# Reading the interface of a minibinder against YbeY

The starting design is a 63-residue minibinder that lays two helices and a C-terminal strand against endoribonuclease YbeY from a Puniceicoccaceae bacterium.

Target sequence: METPTLQQKIKVIEIEISNRYPRLSNPEKRTELICRCLANSDYTISPGTLSIAFVDNNTLSKIHEDFLGDPNPTDVITFNANPSANSSGEICISVDQAIIQAEHYHTNLSDELTLYLVHGWLHLHGLKDKSESEIEEMRSAEQKALDAIQAIPKVEPYRLQ

Starting binder: MVSSRRFLRLLERFREALADFPIIHQYLAMLDLPGDDEDDEERELFREFFREAAGGEVNESRR

Structure prediction before any mutation:
């Protein structure tokens, strides 16, 4: 008997990665491993195609202005699932902002990019962060997700080339 | 105006052709097109088209 039960327990999420940040070295494998870890967690998202884009600040600021009316820099923008398009959602991440914020918060690029991906995923799961109680739940879920990701063996960190 | 009606038909054809692609992919493809300063109205229509296509809530910012 093949393992159709394992396939049935893992919701089908197809991961598409667009790296539009040339200095970011081969982010695809780490991104896929993180997403598979999250898909196997309590933080489920809709089945379909999940799109993840790594961009510079200029590009994300244009998206920020055009979709949200704010041209100021931001770190991650998340577009909700669209069942009609077989979309699990879309997460657009500024690598430039991750570099800046990692220095500011005394972390590293890989941890910062991982946090943005997790944060976007948790929005797709349905968590919000507008009220104080929503923020507390989001931060708790982020830490739980980050702990699970840190336990993945033999995964390369995000790095610049 | 003729260009406005033709432009709206172009948007509908664009949506049909790229309906299976992510909104980010579609938007980035639009940004890669050569700009025409005299077509600022048409570029704003692209922006409104993508805002409507995104639909529901768009979430931002961790830091």
């Amino acid at each position: 008997m093949e393992t159709p039960t394992l396939q049935q327990k893992i919701k089908v999420i197809e991961i598409e990665i667009s790296n539009r940040y040339p200095r970011l070295s081969n982010p695809e494998k780490r991104t896929e491993l993180i997403c598979r870890c999250l898909a196997n967690s309590d933080y489920t998202i809709s089945p379909g195609t999940l799109s993840i884009a790594f961009v510079d600040n200029n590009t994300l600021s244009k998206i920020h202005e055009d979709f949200l009316g704010d041209p100021n820099p931001t770190d991650v923008i998340t577009f909700n699932a669209n069942p009609s398009a077989n979309s699990s959602g879309e997460i657009c991440i500024s690598v430039d902002q991750a570099i800046i914020q990692a220095e500011h918060y005394h972390t590293n690029l890989s941890d910062e990019l991982t946090l943005y991906l997790v944060h976007g995923w948790l929005h797709l799961h349905g968590l919000k962060d507008k009220s104080e109680s929503e923020i507390e739940e989001m931060r708790s879920a982020e830490q739980k997700a980050l702990d699970a990701i840190q336990a993945i063996p033999k995964v390369e960190p995000y790095r610049l080339q | 105006m003729v260009s406005s009606r033709r432009f709206l038909r172009l948007l509908e054809r664009f949506r049909e052709a790229l309906a299976d692609f992510p909104i980010i992919h579609q938007y980035l493809a639009m940004l890669d097109l050569p700009g025409d300063d005299e077509d600022d109205e048409e570029r704003e229509l692209f922006r409104e088209f993508f805002r409507e296509a995104a639909g529901g809530e768009v979430n931002e910012s961790r830091r």

The binder's helices 2 and 3 gather around target Asp66, Phe67 and Phe79, and the start of helix 2 hydrogen-bonds to target Glu90. Its strand pairs with target Val76 and Thr78 and ends in an arginine tail. All structures and outcomes here are computed, and none has experimental support. Each candidate is built on and compared with the reference, the best design so far.

## The strand and the start of helix 2

The first candidate is p.Glu57Arg, in the loop before the strand, where the glutamate's backbone hydrogen-bonds to target Asn80. The substitution is predicted to benefit binding and enters the reference. Arg57 pairs backbone to backbone with target Asn80 and rests against both it and Asn82, which plausibly secures the entry to the strand.

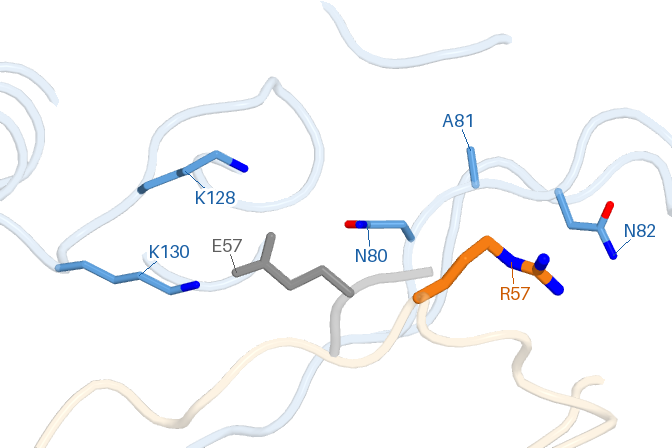
The p.Glu57Arg site near target Asn80 and Asn82, with the old side chain gray, the new one orange and target residues blue. Throughout, dashed lines are the polar contacts of just the one model drawn; the discussion ignores those that don't recur across predictions.

Next come p.Ile24Arg and p.Ser61Asn. Binder Ile24 sits against target Phe79, Glu90 and Cys92, while Ser61 now only grazes the area around target Val76 and His119. The computed call: far worse. No reliable pose emerges. A long, charged side chain may fit poorly in the largely nonpolar site at 24, though Asn61 could share the blame.

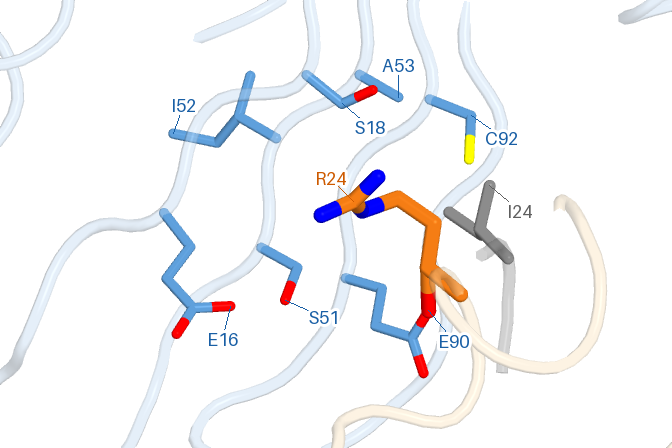
The p.Ile24Arg site with target Ser51, Ala53, Glu90 and Cys92.

Another candidate combines p.Ile23Leu with p.Ser61Leu, replacing the same serine and an isoleucine that touches target Phe67 and Phe79. The binder is predicted to hold on more tightly than the reference, and both substitutions carry forward. Leu23 keeps target Phe79 and the backbone bond to Glu90. Leu61 lies against target Val76, Thr78, His119 and His123, and its backbone bonds to Thr74 and Val76. A better-seated strand may explain the gain, but neither change is isolated.

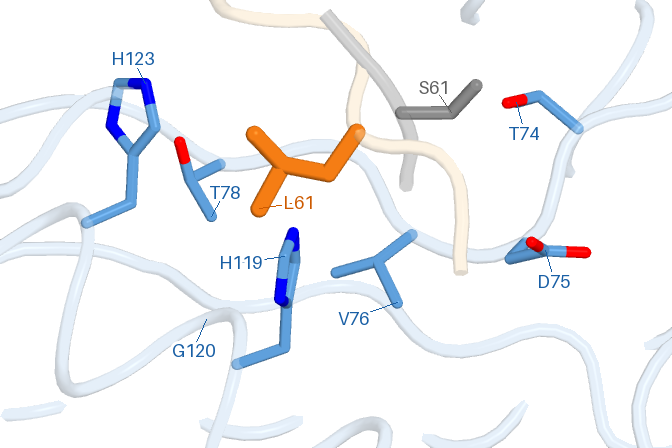
The p.Ser61Leu site with target Val76, Thr78, His119 and His123.

Within the strand, p.Val58Ala and p.Glu60Ala shorten a valine touching target Phe67, Leu68 and Phe79 and a glutamate touching target His64 and hydrogen-bonding to Thr74. Predicted recognition improves, and both join the reference. The alanines keep most of those neighbors, and binder Leu61 gains a backbone pairing with target Asp75. Smaller side chains may let the strand settle closer.

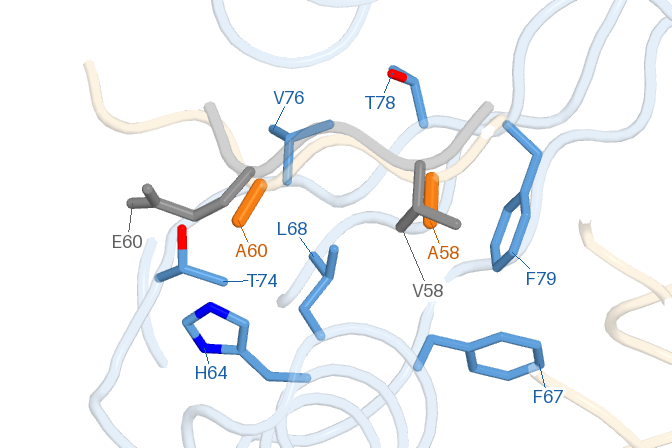
The p.Val58Ala and p.Glu60Ala sites with target His64, Leu68, Thr74 and Phe79.

## Helix 3 and the end of the strand

Now take p.Phe50Leu with p.Leu61Ser. Binder Phe50, in helix 3, leans on target Phe67, and Leu61 on target Val76, His119 and His123. The pair is predicted to be strongly detrimental to binding. Leu50 still reaches target Phe67, and Ser61 hydrogen-bonds to both histidines, but binder Asn59 loses its side-chain bonds to target Thr78 and Asn80. Reduced nonpolar coverage is a possible cause.

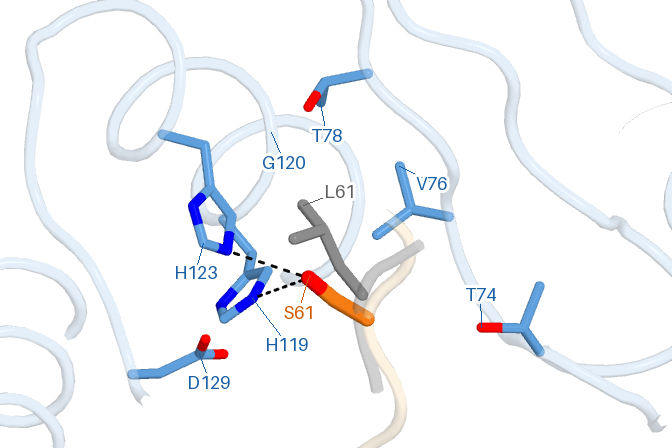
The p.Leu61Ser site with target Val76, His119 and His123.

The pair p.Asn59Glu and p.Arg62Ser replaces that asparagine and a tail arginine that touches target Thr74 and bonds to the Pro73 backbone. The predicted verdict: no real difference, so the reference stays. Glu59 keeps the backbone pairing with target Thr78 and finds His123, while Ser62 makes little contact. The backbone seems to matter more here than these side chains.

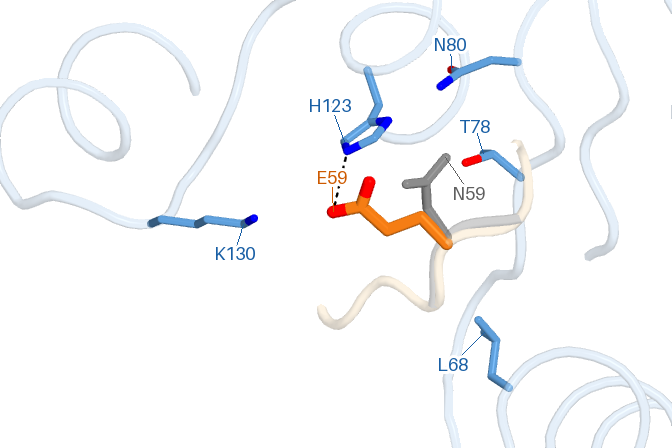
The p.Asn59Glu site with target Thr78, Asn80 and His123.

Then p.Ala19Glu, at a loop position with no stable target contact, accompanies p.Phe50Leu, again removing the ring beside target Phe67. The modelled binder holds on more loosely than the reference. Glu19 finds no partner, Leu50 still touches target Phe67, and binder Arg51 loses its bond to the target Glu65 backbone. Both Leu50 candidates fall behind, suggesting that the aromatic ring suits this spot better.

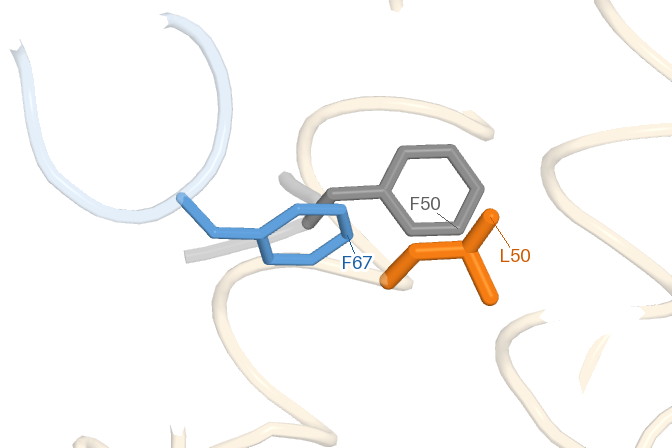
The p.Phe50Leu site with target Phe67.

Combining p.Leu61Ser and p.Arg62Ser removes the leucine beside the target histidines and the arginine beside target Pro73 and Thr74. Predicted recognition is intact, and the reference is unchanged. Ser61 keeps the backbone bonds and hydrogen-bonds to target His119, while Ser62 bonds to Thr74. Leucine at 61 therefore looks dispensable, which casts more suspicion on Leu50 in the earlier pairing.

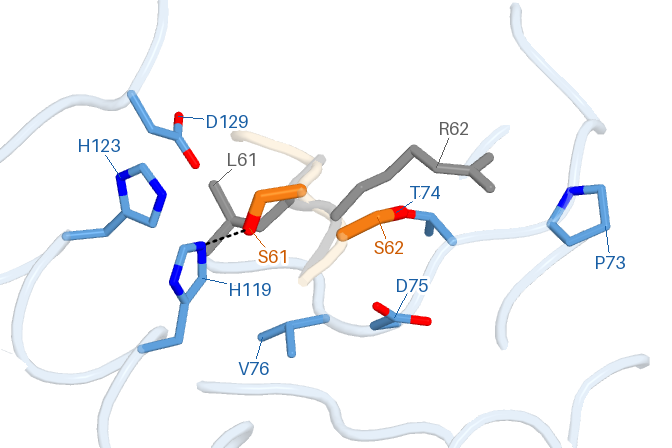
The p.Leu61Ser and p.Arg62Ser sites with target Thr74, Val76 and His119.

In helix 3, p.Phe46Met and p.Arg51Ser alter a residue that just brushes target Asp66 and an arginine that covers target Asp66 and Phe67 while bonding to the Glu65 and Asp66 backbone. Together they are expected to harm binding severely. Met46 stays marginal, Ser51 hardly reaches the target, and binder Arg47 loses its salt bridge to target Asp66. Serine is probably too short to cap this end of the target helix.

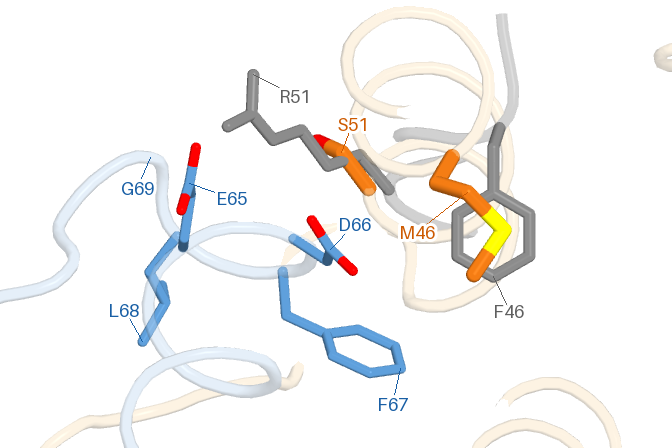
The p.Phe46Met and p.Arg51Ser sites with target Glu65, Asp66 and Phe67.

With p.Arg51Gln and p.Arg62Ser, the same capping arginine changes along with the one beside target Thr74. The computed call: about even, so neither is adopted. Ser62 again contributes little, while Gln51 retains the bond to the target Asp66 backbone and the contact with Phe67. Reach and a hydrogen-bond donor appear to matter more at 51 than charge.

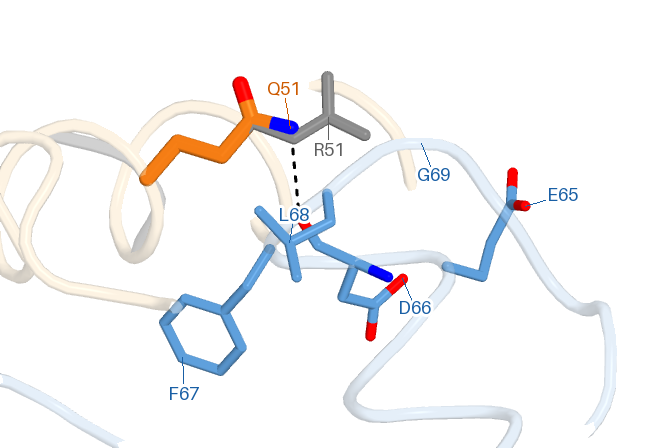
The p.Arg51Gln site with target Glu65, Asp66 and Phe67.

## Helix 2 and the surrounding contacts

The substitutions p.Leu23Met and p.Phe46Glu replace the leucine that touches target Phe79 and bonds through its backbone to Glu90, and the phenylalanine skimming target Asp66. The predicted grip is looser than the reference's. Met23 touches target Phe67 and Phe79 but loses the Glu90 bond, and Glu46 has no lasting contact. Either the lost bond or a new negative charge near target Asp66 could be responsible.

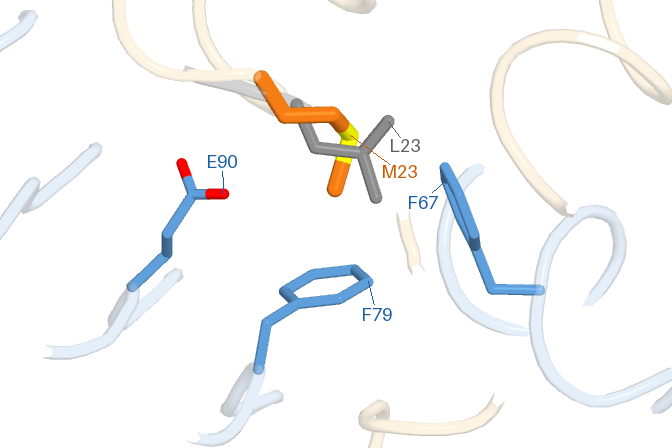
The p.Leu23Met site with target Phe67, Phe79 and Glu90.

For p.Ala60His and p.Arg63Gln, the old alanine touches target His64 and Thr74, and the terminal arginine lies along target Leu115 and Tyr116 with a salt bridge to Glu112. Modelled recognition is poorer. His60 hydrogen-bonds to target His64, but Gln63 comes away and binder Leu61 loses its pairing with target Asp75. Crowding at 60, loss of the charged anchor, or both may loosen the tail.

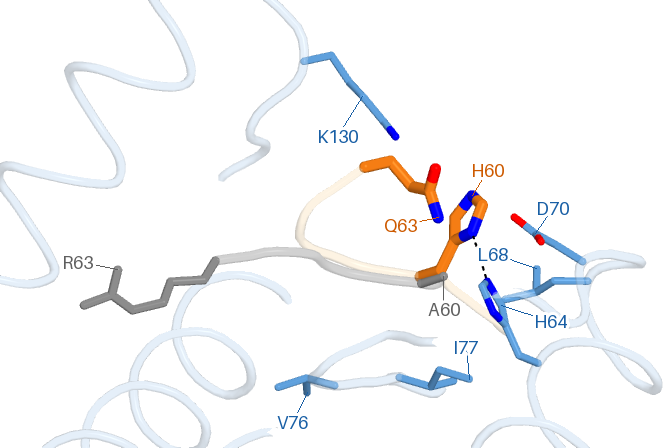
The p.Ala60His and p.Arg63Gln sites with target His64, Leu68 and Val76, the old binder laid onto the new pose.

In helix 2, p.Leu23Tyr and p.Tyr27Phe change the leucine beside target Phe79 and a tyrosine that covers target Ile63 and Phe67 while hydrogen-bonding to Asp66 and the Lys62 backbone. The pair is likely, by prediction, to be very damaging to binding. The complex has no dependable pose. Tyrosine may be too bulky at 23, and Phe27 lacks the hydroxyl for those bonds.

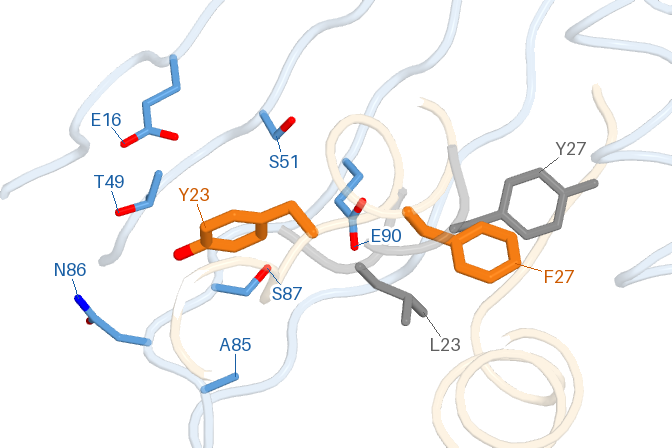
The p.Leu23Tyr and p.Tyr27Phe sites, drawn with target Glu16, Ser51 and Glu90.

The pair p.Tyr27Trp and p.Leu61Phe enlarges that tyrosine and the leucine beside target Val76, His119 and His123. The predicted verdict: little difference, and the reference stands. Trp27 keeps the nonpolar contacts and the bond to target Asp66, while Phe61 keeps the leucine's partners and adds Thr78. Both sites seem to have room for a larger ring, without evident reward.

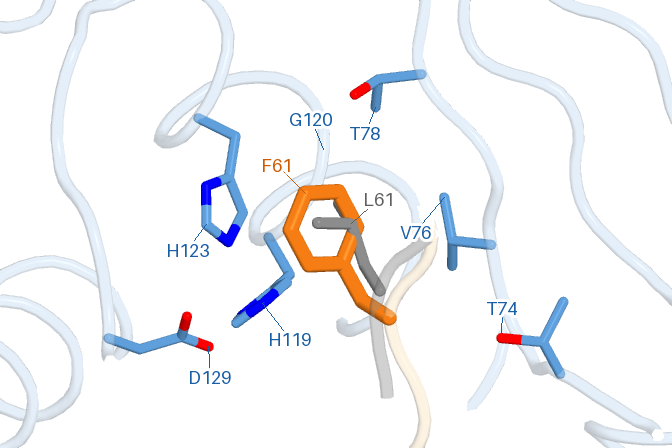
The p.Leu61Phe site with target Val76, Thr78, His119 and His123.

Next, p.Leu23Tyr is paired with p.Ala60Val, changing the residues against target Phe79 and against target His64 and Thr74. The binder is predicted to hold on far more loosely. Tyr23 gives up target Phe79 and bonds to Asn82. Val60 adds target Leu68, but binder Leu61 again loses the Asp75 pairing. Both Tyr23 candidates fare badly, and both enlargements of Ala60 disturb the strand, so either site may be crowded.

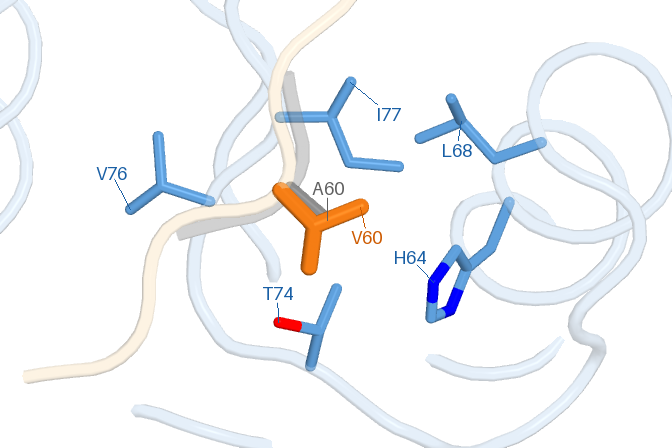
The p.Ala60Val site with target His64, Leu68 and Thr74.

With p.Arg51Met and p.Arg62Lys, the arginines bonding to the target backbone at Glu65 and Asp66, and at Pro73, are replaced. Computed recognition is poorer. Met51 still covers target Asp66 and Phe67, and Lys62 touches Thr74, but those hydrogen bonds disappear. Since 62 tolerates serine, the missing donor at 51 is the likelier cause.

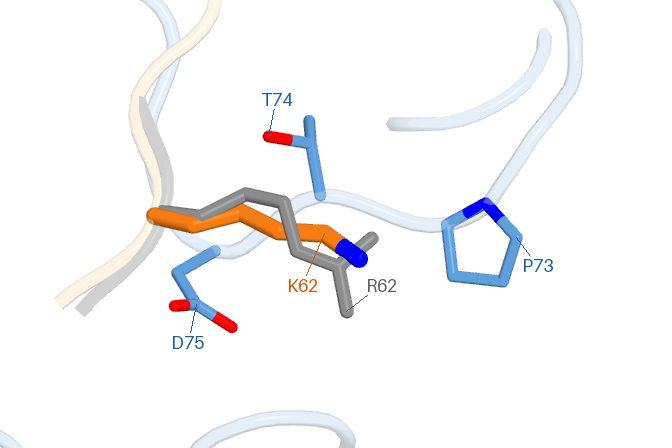
The p.Arg62Lys site with target Pro73, Thr74 and Asp75.

Another candidate joins p.Leu23Gly to p.Arg57His, removing the leucine on target Phe79 and the arginine along target Asn80 and Asn82. This is predicted to be highly detrimental to binding. No trustworthy pose is found. Glycine offers no side chain for packing and can destabilize a helix, while histidine has less reach than arginine, so either could contribute.

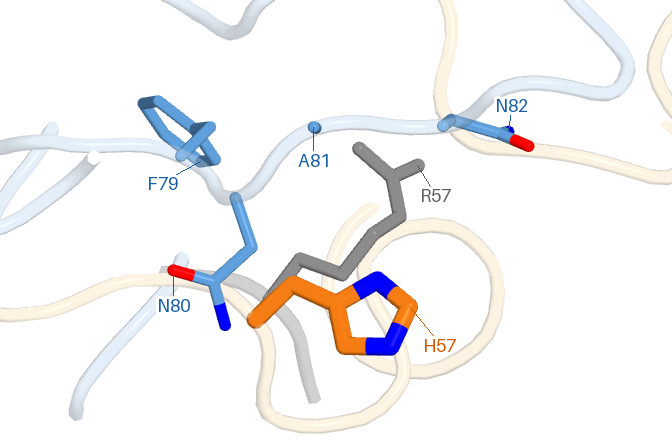
The p.Arg57His site with target Phe79, Asn80 and Asn82.

At the start of helix 2, p.Pro22Thr and p.Ile24His replace a proline touching target Ser51 and an isoleucine nestled among target Ile63, Phe67, Phe79 and Cys92. The computed call: much the same, so the reference is kept. Thr22 touches target Ser51 and Glu90. His24 keeps target Cys92, reaches Ala53 and adds a hydrogen bond to Glu90, perhaps offsetting the lost nonpolar contacts.

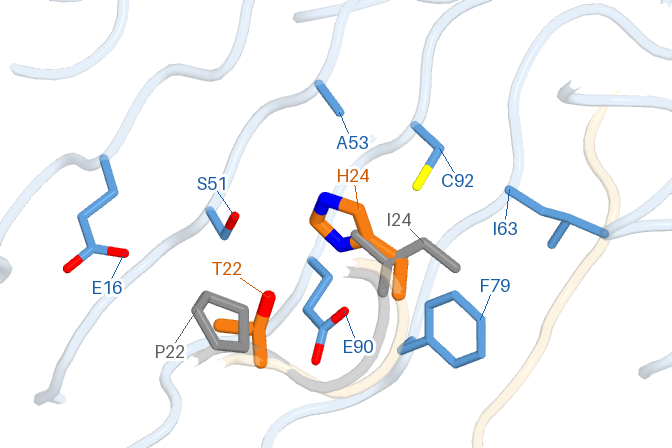
The p.Pro22Thr and p.Ile24His sites with target Ser51, Ala53, Glu90 and Cys92.

## The whole interface

The best design carries p.Ile23Leu, p.Glu57Arg, p.Val58Ala, p.Glu60Ala and p.Ser61Leu. Its interface is confidently modelled, and it is predicted to bind far better than the starting design.

Final binder: MVSSRRFLRLLERFREALADFPLIHQYLAMLDLPGDDEDDEERELFREFFREAAGGRANALRR

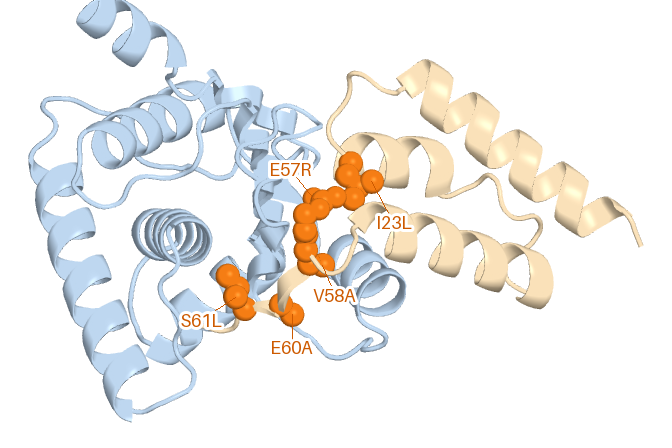
The final complex, with the target pale blue, the binder pale orange and side chains that differ from the start as orange spheres.

Most substitutions come in pairs, so individual preferences remain inferences. Around target Phe67, Phe79 and Glu90, the predictions favor leucine at binder position 23, isoleucine or possibly histidine at 24, and phenylalanine at 50. Near target Asp66, they favor an aromatic hydrogen-bond donor at 27 (tyrosine or tryptophan) and a long donor at 51 (arginine or glutamine).

Along target Thr74 to Asn80, they favor uninterrupted backbone pairing, with arginine at binder position 57, alanines at 58 and 60, and Arg63 reaching target Glu112. Binder positions 59, 61 and 62 look more forgiving. The choices to avoid, going by the predictions, are tyrosine or glycine at 23, arginine at 24, leucine at 50, a short or nonpolar residue at 51, and extra bulk at 60.